A protein surface that mixes aromatic and aliphatic side chains with charged ones poses a double problem: a partner must cover the nonpolar groups while compensating any charges it takes away from water. The target here, a bacterial YgjP-like metallopeptidase domain-containing protein, presents such a surface to a helical minibinder of 64 residues.

Target sequence: MKPRPFSPLRYLSGYPQSTLDQVQRLIDDDRLGRYLQKRYPDRHEIKTDKALYDYVSELKQSYLRNAPPLSKVLYQNKLDVIQNALGLHTAISRVQGGRLKAKQEIRIASTFKDCAPEFLEMIVVHELAHFKESDHNRAFYQLCCHMLPDYHQIEFDLRLYLTYRSLADSPTRNDV

Starting binder sequence: MSEEEVTRLYFEYKKELAELDKMLDILAGHGKAYKKVWKEFVELGMDYRIIRVLYHIYQDEKKQ

This is the structural model for those sequences.
Amino acid sequence: MKPRPFSPLRYLSGYPQSTLDQVQRLIDDDRLGRYLQKRYPDRHEIKTDKALYDYVSELKQSYLRNAPPLSKVLYQNKLDVIQNALGLHTAISRVQGGRLKAKQEIRIASTFKDCAPEFLEMIVVHELAHFKESDHNRAFYQLCCHMLPDYHQIEFDLRLYLTYRSLADSPTRNDV
Amino acid sequence: MSEEEVTRLYFEYKKELAELDKMLDILAGHGKAYKKVWKEFVELGMDYRIIRVLYHIYQDEKKQ
């Protein structure tokens, strides 16, 4: 049995074939990179775990004031962006006669250290919404869009960005 | 693939491109018809997010 070939459109799995065909056409016509540069020309300055913690805390204060406190926020190498869509959220909650202290960790893939500010905002919003909704249900996305009205478009454009990088990218670390 | 199959795929592809170009022109030139055209794109089975990408590319290239 042959191994499954690595798909350059793997960041768009689950989208209709018509969408994948259009993205492939943008790649073939050399238009994907120009779109991304025009729409997302900037890079954010939130480069350390401390800066990320402060950034996430400010957003949490603005939208989720009554949610449990953050215990840890950090960038994490080798975090699977596809698996958790664009981040990792770990919640530890127990109920014991009354309310138990909840611990909330937010881990952001290191991919987001060097990206447009809109992509960082979107992934942080995604992780913060998990304070209220554990599943990716309707209420989860309504909360995401409340915090970031253009959430769904930015999330799609991130998948285009990851696709574009995978076509031109060479890993900077060598595990050989 | 037969020559007949290649010819059919070419015309189907070309037809889709022409219809998309017409819908992008409507979006660019007639903002008040925007919601109706978005619904038509969705009914063609295109995700609205890729339609927005194509719209922005069309707008940027029209300025050139």

All structures are computed, and each mutation's effect is inferred from how a prediction model scores the interface, not measured. Every design mutates the template, meaning the best binder so far.

The first design, Arg49Asp/Ile50Lys, changes neighbours on the binder's fourth helix. Arg49 hydrogen-bonds to target Tyr15 and lies against His152, Gln153 and Phe156, while Ile50 touches target Thr19, Gln22 and Phe156. Predicted affinity falls sharply, and no reliable binding arrangement emerges. Both mutations probably spoil the packing around target Phe156, though their shares cannot be separated.

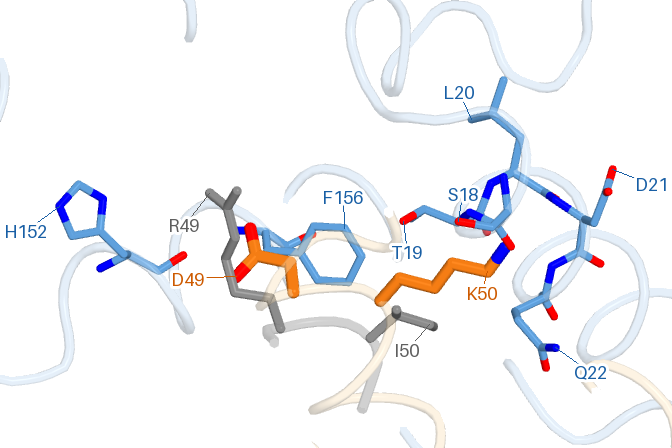
Arg49Asp/Ile50Lys overlaid on the template's pose near target Thr19, Gln22 and Phe156, with old side chains gray, new ones orange and target residues blue. Dashes in these pictures mark polar contacts in a single prediction; the text follows the consensus of the predictions, so the two can differ.

Glu61Arg reverses a charge farther along that helix, where the glutamate forms a salt bridge with target Arg31. The design is a poorer predicted binder. Arg61 finds no lasting partner, and the binder shifts, losing contacts with target Thr19, Arg25 and His152. Replacing attraction with repulsion is the likely cause.

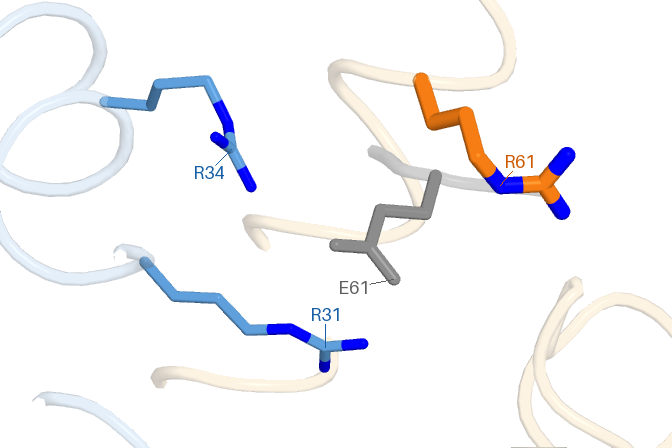
Glu61Arg beside target Arg31 and Arg34.

Val53Lys/Ile57Val alters the middle of the helix, where Val53 rests on target Tyr35, Phe156 and Leu160, and Ile57 on target Leu26 and Tyr35. The predicted effect is strongly negative, leaving the binder's placement uncertain. Burying a lysine among nonpolar groups should be costly, and shortening residue 57 may add to the loss.

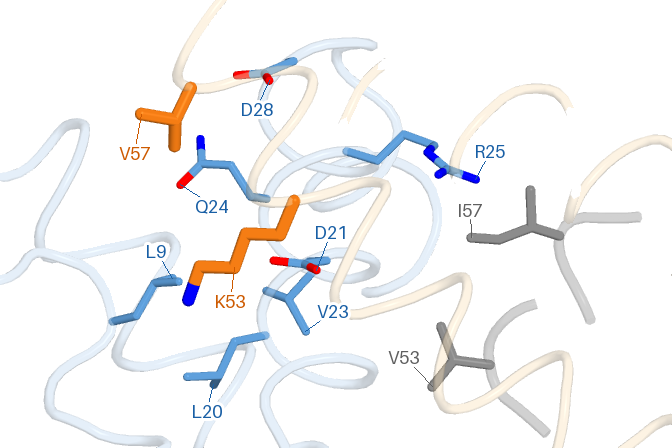
Val53Lys/Ile57Val overlaid on the template's pose, with target Leu20, Val23 and Gln24 among the residues drawn.

Val53Ile adds one carbon to the valine facing target Tyr35, Phe156 and Leu160. Predicted affinity is about the same, and the template stays. Ile53 keeps both aromatic contacts but not Leu160, and contacts elsewhere with target Ser18, Leu26 and His152 lapse. The site seems to accept a larger aliphatic group without rewarding it.

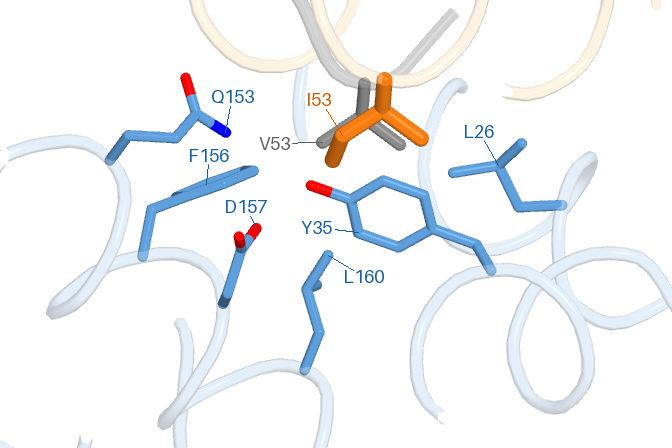
Val53Ile among target Tyr35, Phe156 and Leu160.

In Tyr13Gln/Ile50Lys, the tyrosine belongs to the first helix and leans on target Arg25, while the isoleucine meets target Thr19, Gln22 and Phe156. This design is far inferior by the score and has no dependable pose. Lys50 is common to two large losses, which casts suspicion on a charge there, although neither design isolates it.

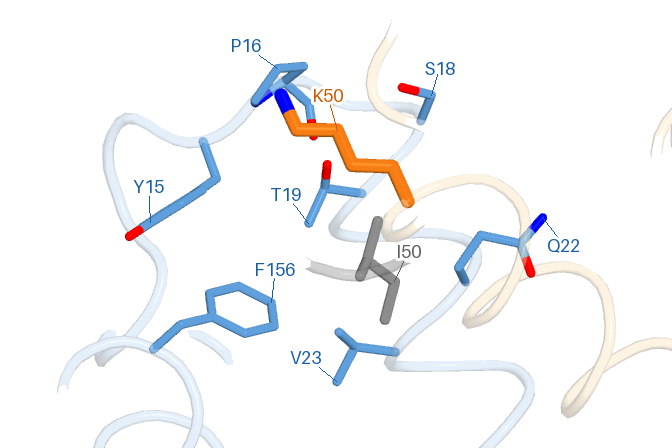
Ile50Lys overlaid on the template's pose near target Thr19, Gln22 and Phe156.

Ile57Val/Glu61Arg trims the side chain touching target Leu26 and Tyr35 and reverses the charge paired with target Arg31. Predicted affinity falls, and the complex cannot be modelled with confidence. Since Glu61Arg is unfavourable alone, the result says little about the valine.

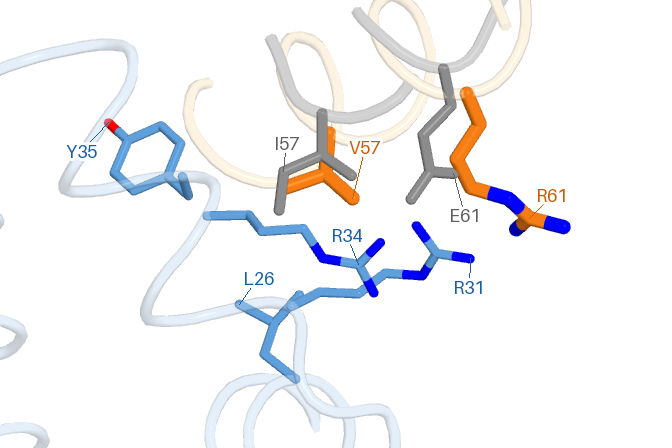
Ile57Val/Glu61Arg with target Leu26, Arg31, Arg34 and Tyr35.

Tyr13Trp/His56Tyr enlarges two rings: Tyr13, against target Arg25, and fourth-helix His56, against target Tyr35 and Arg39. The predicted effect is neutral, so neither mutation is kept. Trp13 has no persistent contact, whereas Tyr56 retains the histidine's partners, packs against target Lys38 and hydrogen-bonds to its backbone. Binder Arg52 also comes near the like charge of target Arg39, so gains and losses may cancel.

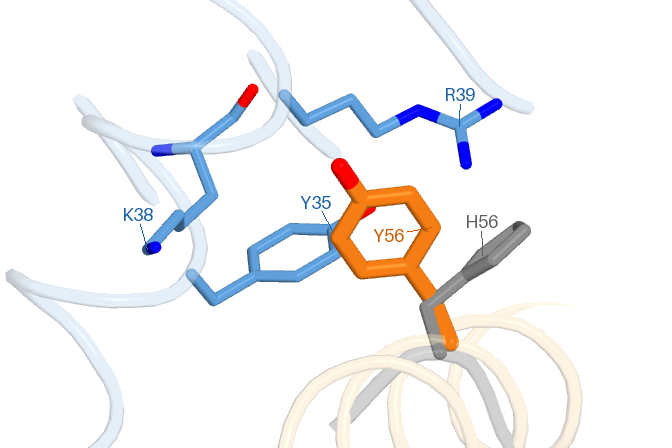
His56Tyr beside target Tyr35, Lys38 and Arg39.

Ile50Thr puts a smaller, polar side chain in place of the one touching target Thr19, Gln22 and Phe156. The result is a poorer predicted binder, with no well-defined placement. Threonine preserves the branching of isoleucine, so nonpolar bulk appears to be what this position needs, consistent with both Lys50 designs.

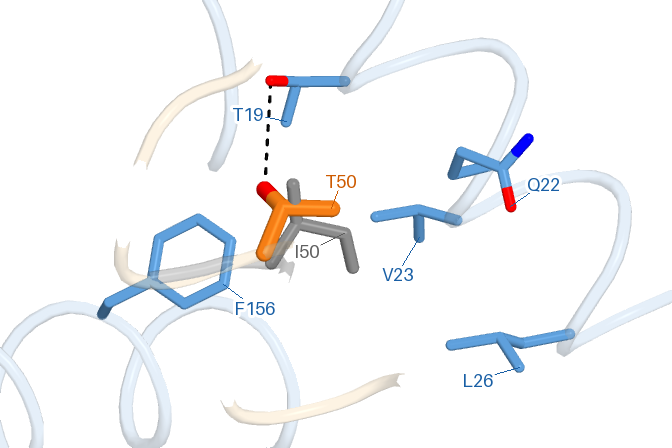
Ile50Thr near target Thr19, Gln22 and Phe156.

Leu17Glu introduces a charge at a binder loop position that has no regular contact with the target. By the score, the design is level with the template, which is retained. Glu17 is likewise unengaged. Binder Tyr13 leaves target Arg25 at no evident cost, suggesting that this contact is dispensable.

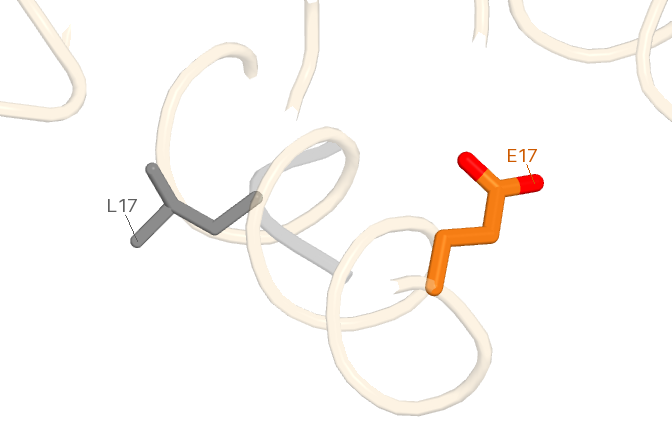
Leu17Glu, with the old binder overlaid on the new pose and no target residue near enough to draw.

Ala18Pro changes the adjacent loop residue, also without a steady target partner. Predicted affinity rises sharply, and this design becomes the template. Pro18 makes no lasting contact itself, but the pose shifts: binder Met1 now lies against target Gln22 and Arg25 and forms a backbone-to-backbone hydrogen bond with the latter. Binder Tyr13, Gly45 and Met46 release target Arg25, Ser18 and Gln22, respectively. Proline restricts backbone rotation and may set the loop in a shape that brings the binder's amino terminus to the target.

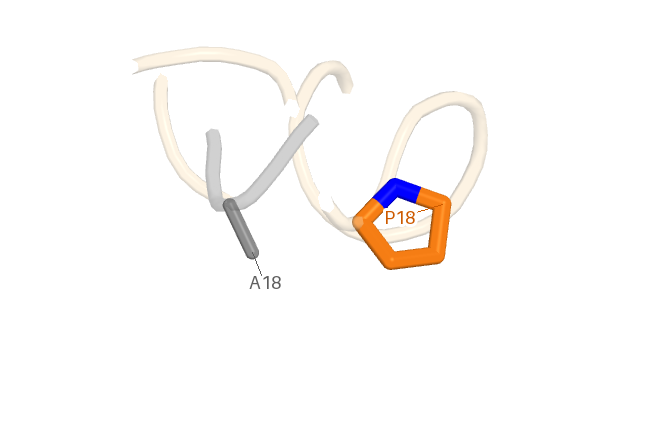
Ala18Pro, with the old binder overlaid on the new pose and no target residue in drawing range.

Leu54Ile moves the branch point of a fourth-helix side chain that only grazes target Gln22 and Leu26. The design is a better predicted binder, and Ile54 joins Pro18 in the template. The isoleucine merely brushes Gln22, so the contacts do not explain the gain.

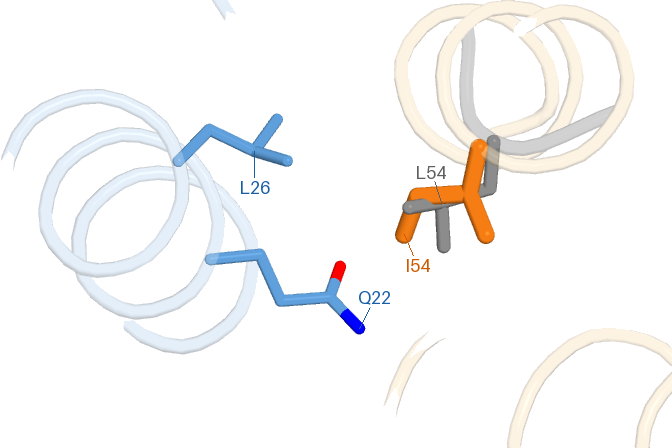
Leu54Ile beside target Gln22 and Leu26.

Glu61Met removes a carboxylate that, in this template, bridges both Arg31 and Arg34 of the target. The predicted effect is large and negative. Methionine holds no steady contact. With a neutral and a positive replacement both unfavourable, the negative charge itself is probably what counts.

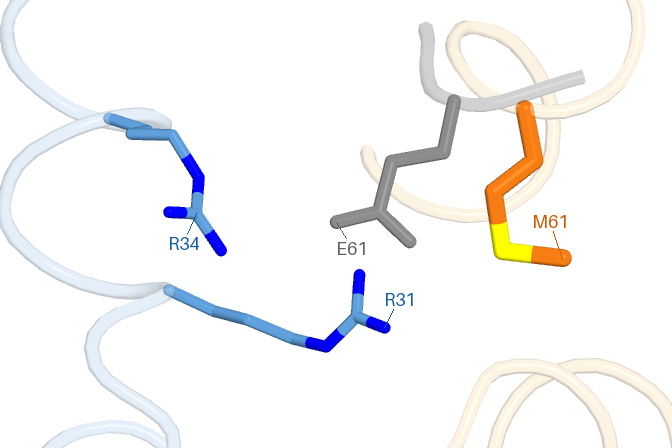
Glu61Met with target Arg31 and Arg34.

Ala28Lys lies in the second helix, where the alanine's backbone hydrogen-bonds to the backbone of target Asp150. The design is inferior by the score. Lys28 rests against Asp150 without that bond or a salt bridge, and binder His30 leaves target Pro149, although binder Arg52 gains a hydrogen bond to target Gln153. The long side chain may obstruct a close approach of the two backbones.

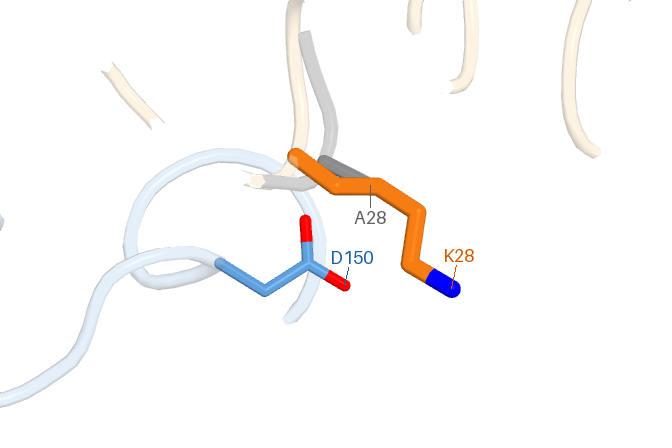
Ala28Lys next to target Asp150.

Arg49Met replaces the arginine that hydrogen-bonds to target Tyr15 and lies along Tyr15, Gln153 and Phe156. Predicted affinity drops steeply. Methionine packs against target His152, Gln153 and Phe156 and keeps a backbone hydrogen bond to Gln153, but loses Tyr15. Binder Met1 also gives up interactions with target Gln22, Arg25 and Arg31. Packing alone seems insufficient without the arginine's polar tip, which the earlier aspartate also lacks.

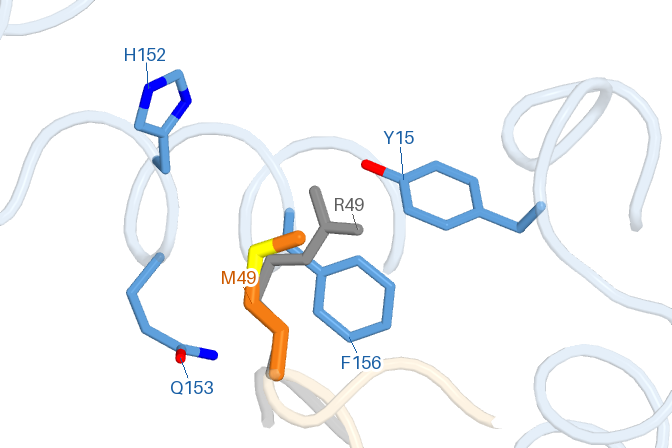
Arg49Met among target Tyr15, His152, Gln153 and Phe156.

Lys36Ala/Ile51Val shortens side chains in the third and fourth helices, neither in sustained contact with the target. The pair is superior by the score, and both mutations enter the template. The new residues also stay out of the interface, so contacts offer no explanation. An adjustment within the binder's fold is possible, but neither mutation can be credited alone.

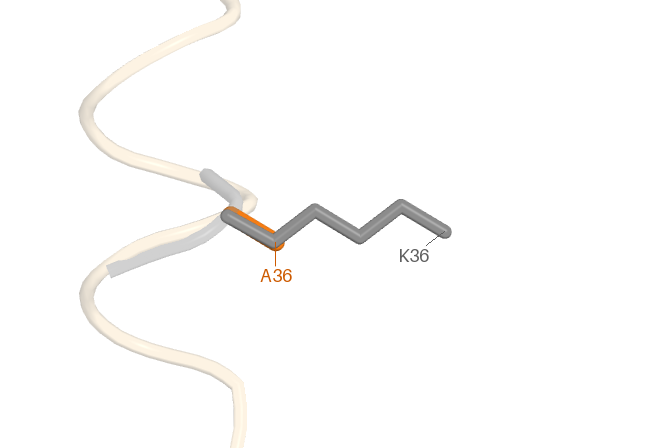
Lys36Ala, with no target residue close enough to show.

His56Glu substitutes an acid for the ring that lies on target Tyr35 and Arg39 and now hydrogen-bonds to the latter. The design is a much poorer predicted binder. Glu56 still touches Tyr35 and forms a salt bridge with Arg39, and binder Asp60 gains one with target Lys38. However, binder Arg52 approaches the like-charged Arg39, and binder Met1 loses its hold on target Gln22 and Arg25. Given that tyrosine is tolerated in an earlier pair, a ring may seat the helix better than an extra ion pair does.

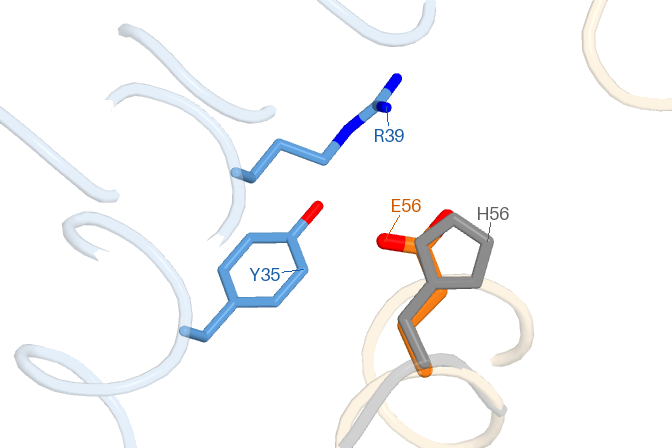
His56Glu beside target Tyr35 and Arg39.

The best design overall is Ala18Pro/Lys36Ala/Ile51Val/Leu54Ile, a far better predicted binder than the start, with a confidently modelled interface.

Final binder sequence: MSEEEVTRLYFEYKKELPELDKMLDILAGHGKAYKAVWKEFVELGMDYRIVRVIYHIYQDEKKQ

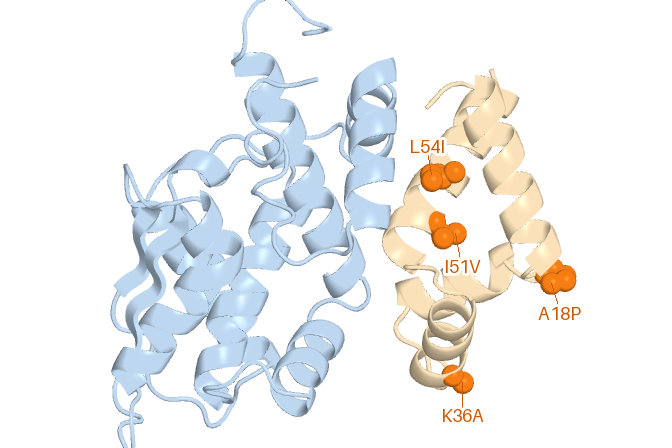
The final complex, with the target pale blue, the binder pale orange and the side chains that differ from the start as orange spheres.

The predictions favour a binder whose fourth helix offers a nonpolar centre with charged flanks. Its Ile50, Val53 and Ile57 cover target Leu26, Tyr35 and Phe156, and aliphatic side chains appear to suit them, with isoleucine also tolerated at 53. On one flank, binder position 49 favours arginine, reaching target Tyr15. On the other, position 61 favours glutamate, facing target Arg31 and Arg34, and position 56 a ring against target Tyr35 and Arg39. Binder Arg52 and Asp60 add salt bridges to target Asp150 and Arg39, though neither is tested by mutation.

Beyond that helix, the models favour alanine over lysine at binder position 28, proline at 18, and an amino terminus that rests on target Gln22 and Arg25. They argue against polar or charged groups in the nonpolar centre, removing the charges at 49 or 61, and an acid at 56. Every predicted gain comes from residues with little or no target contact, so the favoured course is to preserve the main contact side chains and vary the framework that presents them.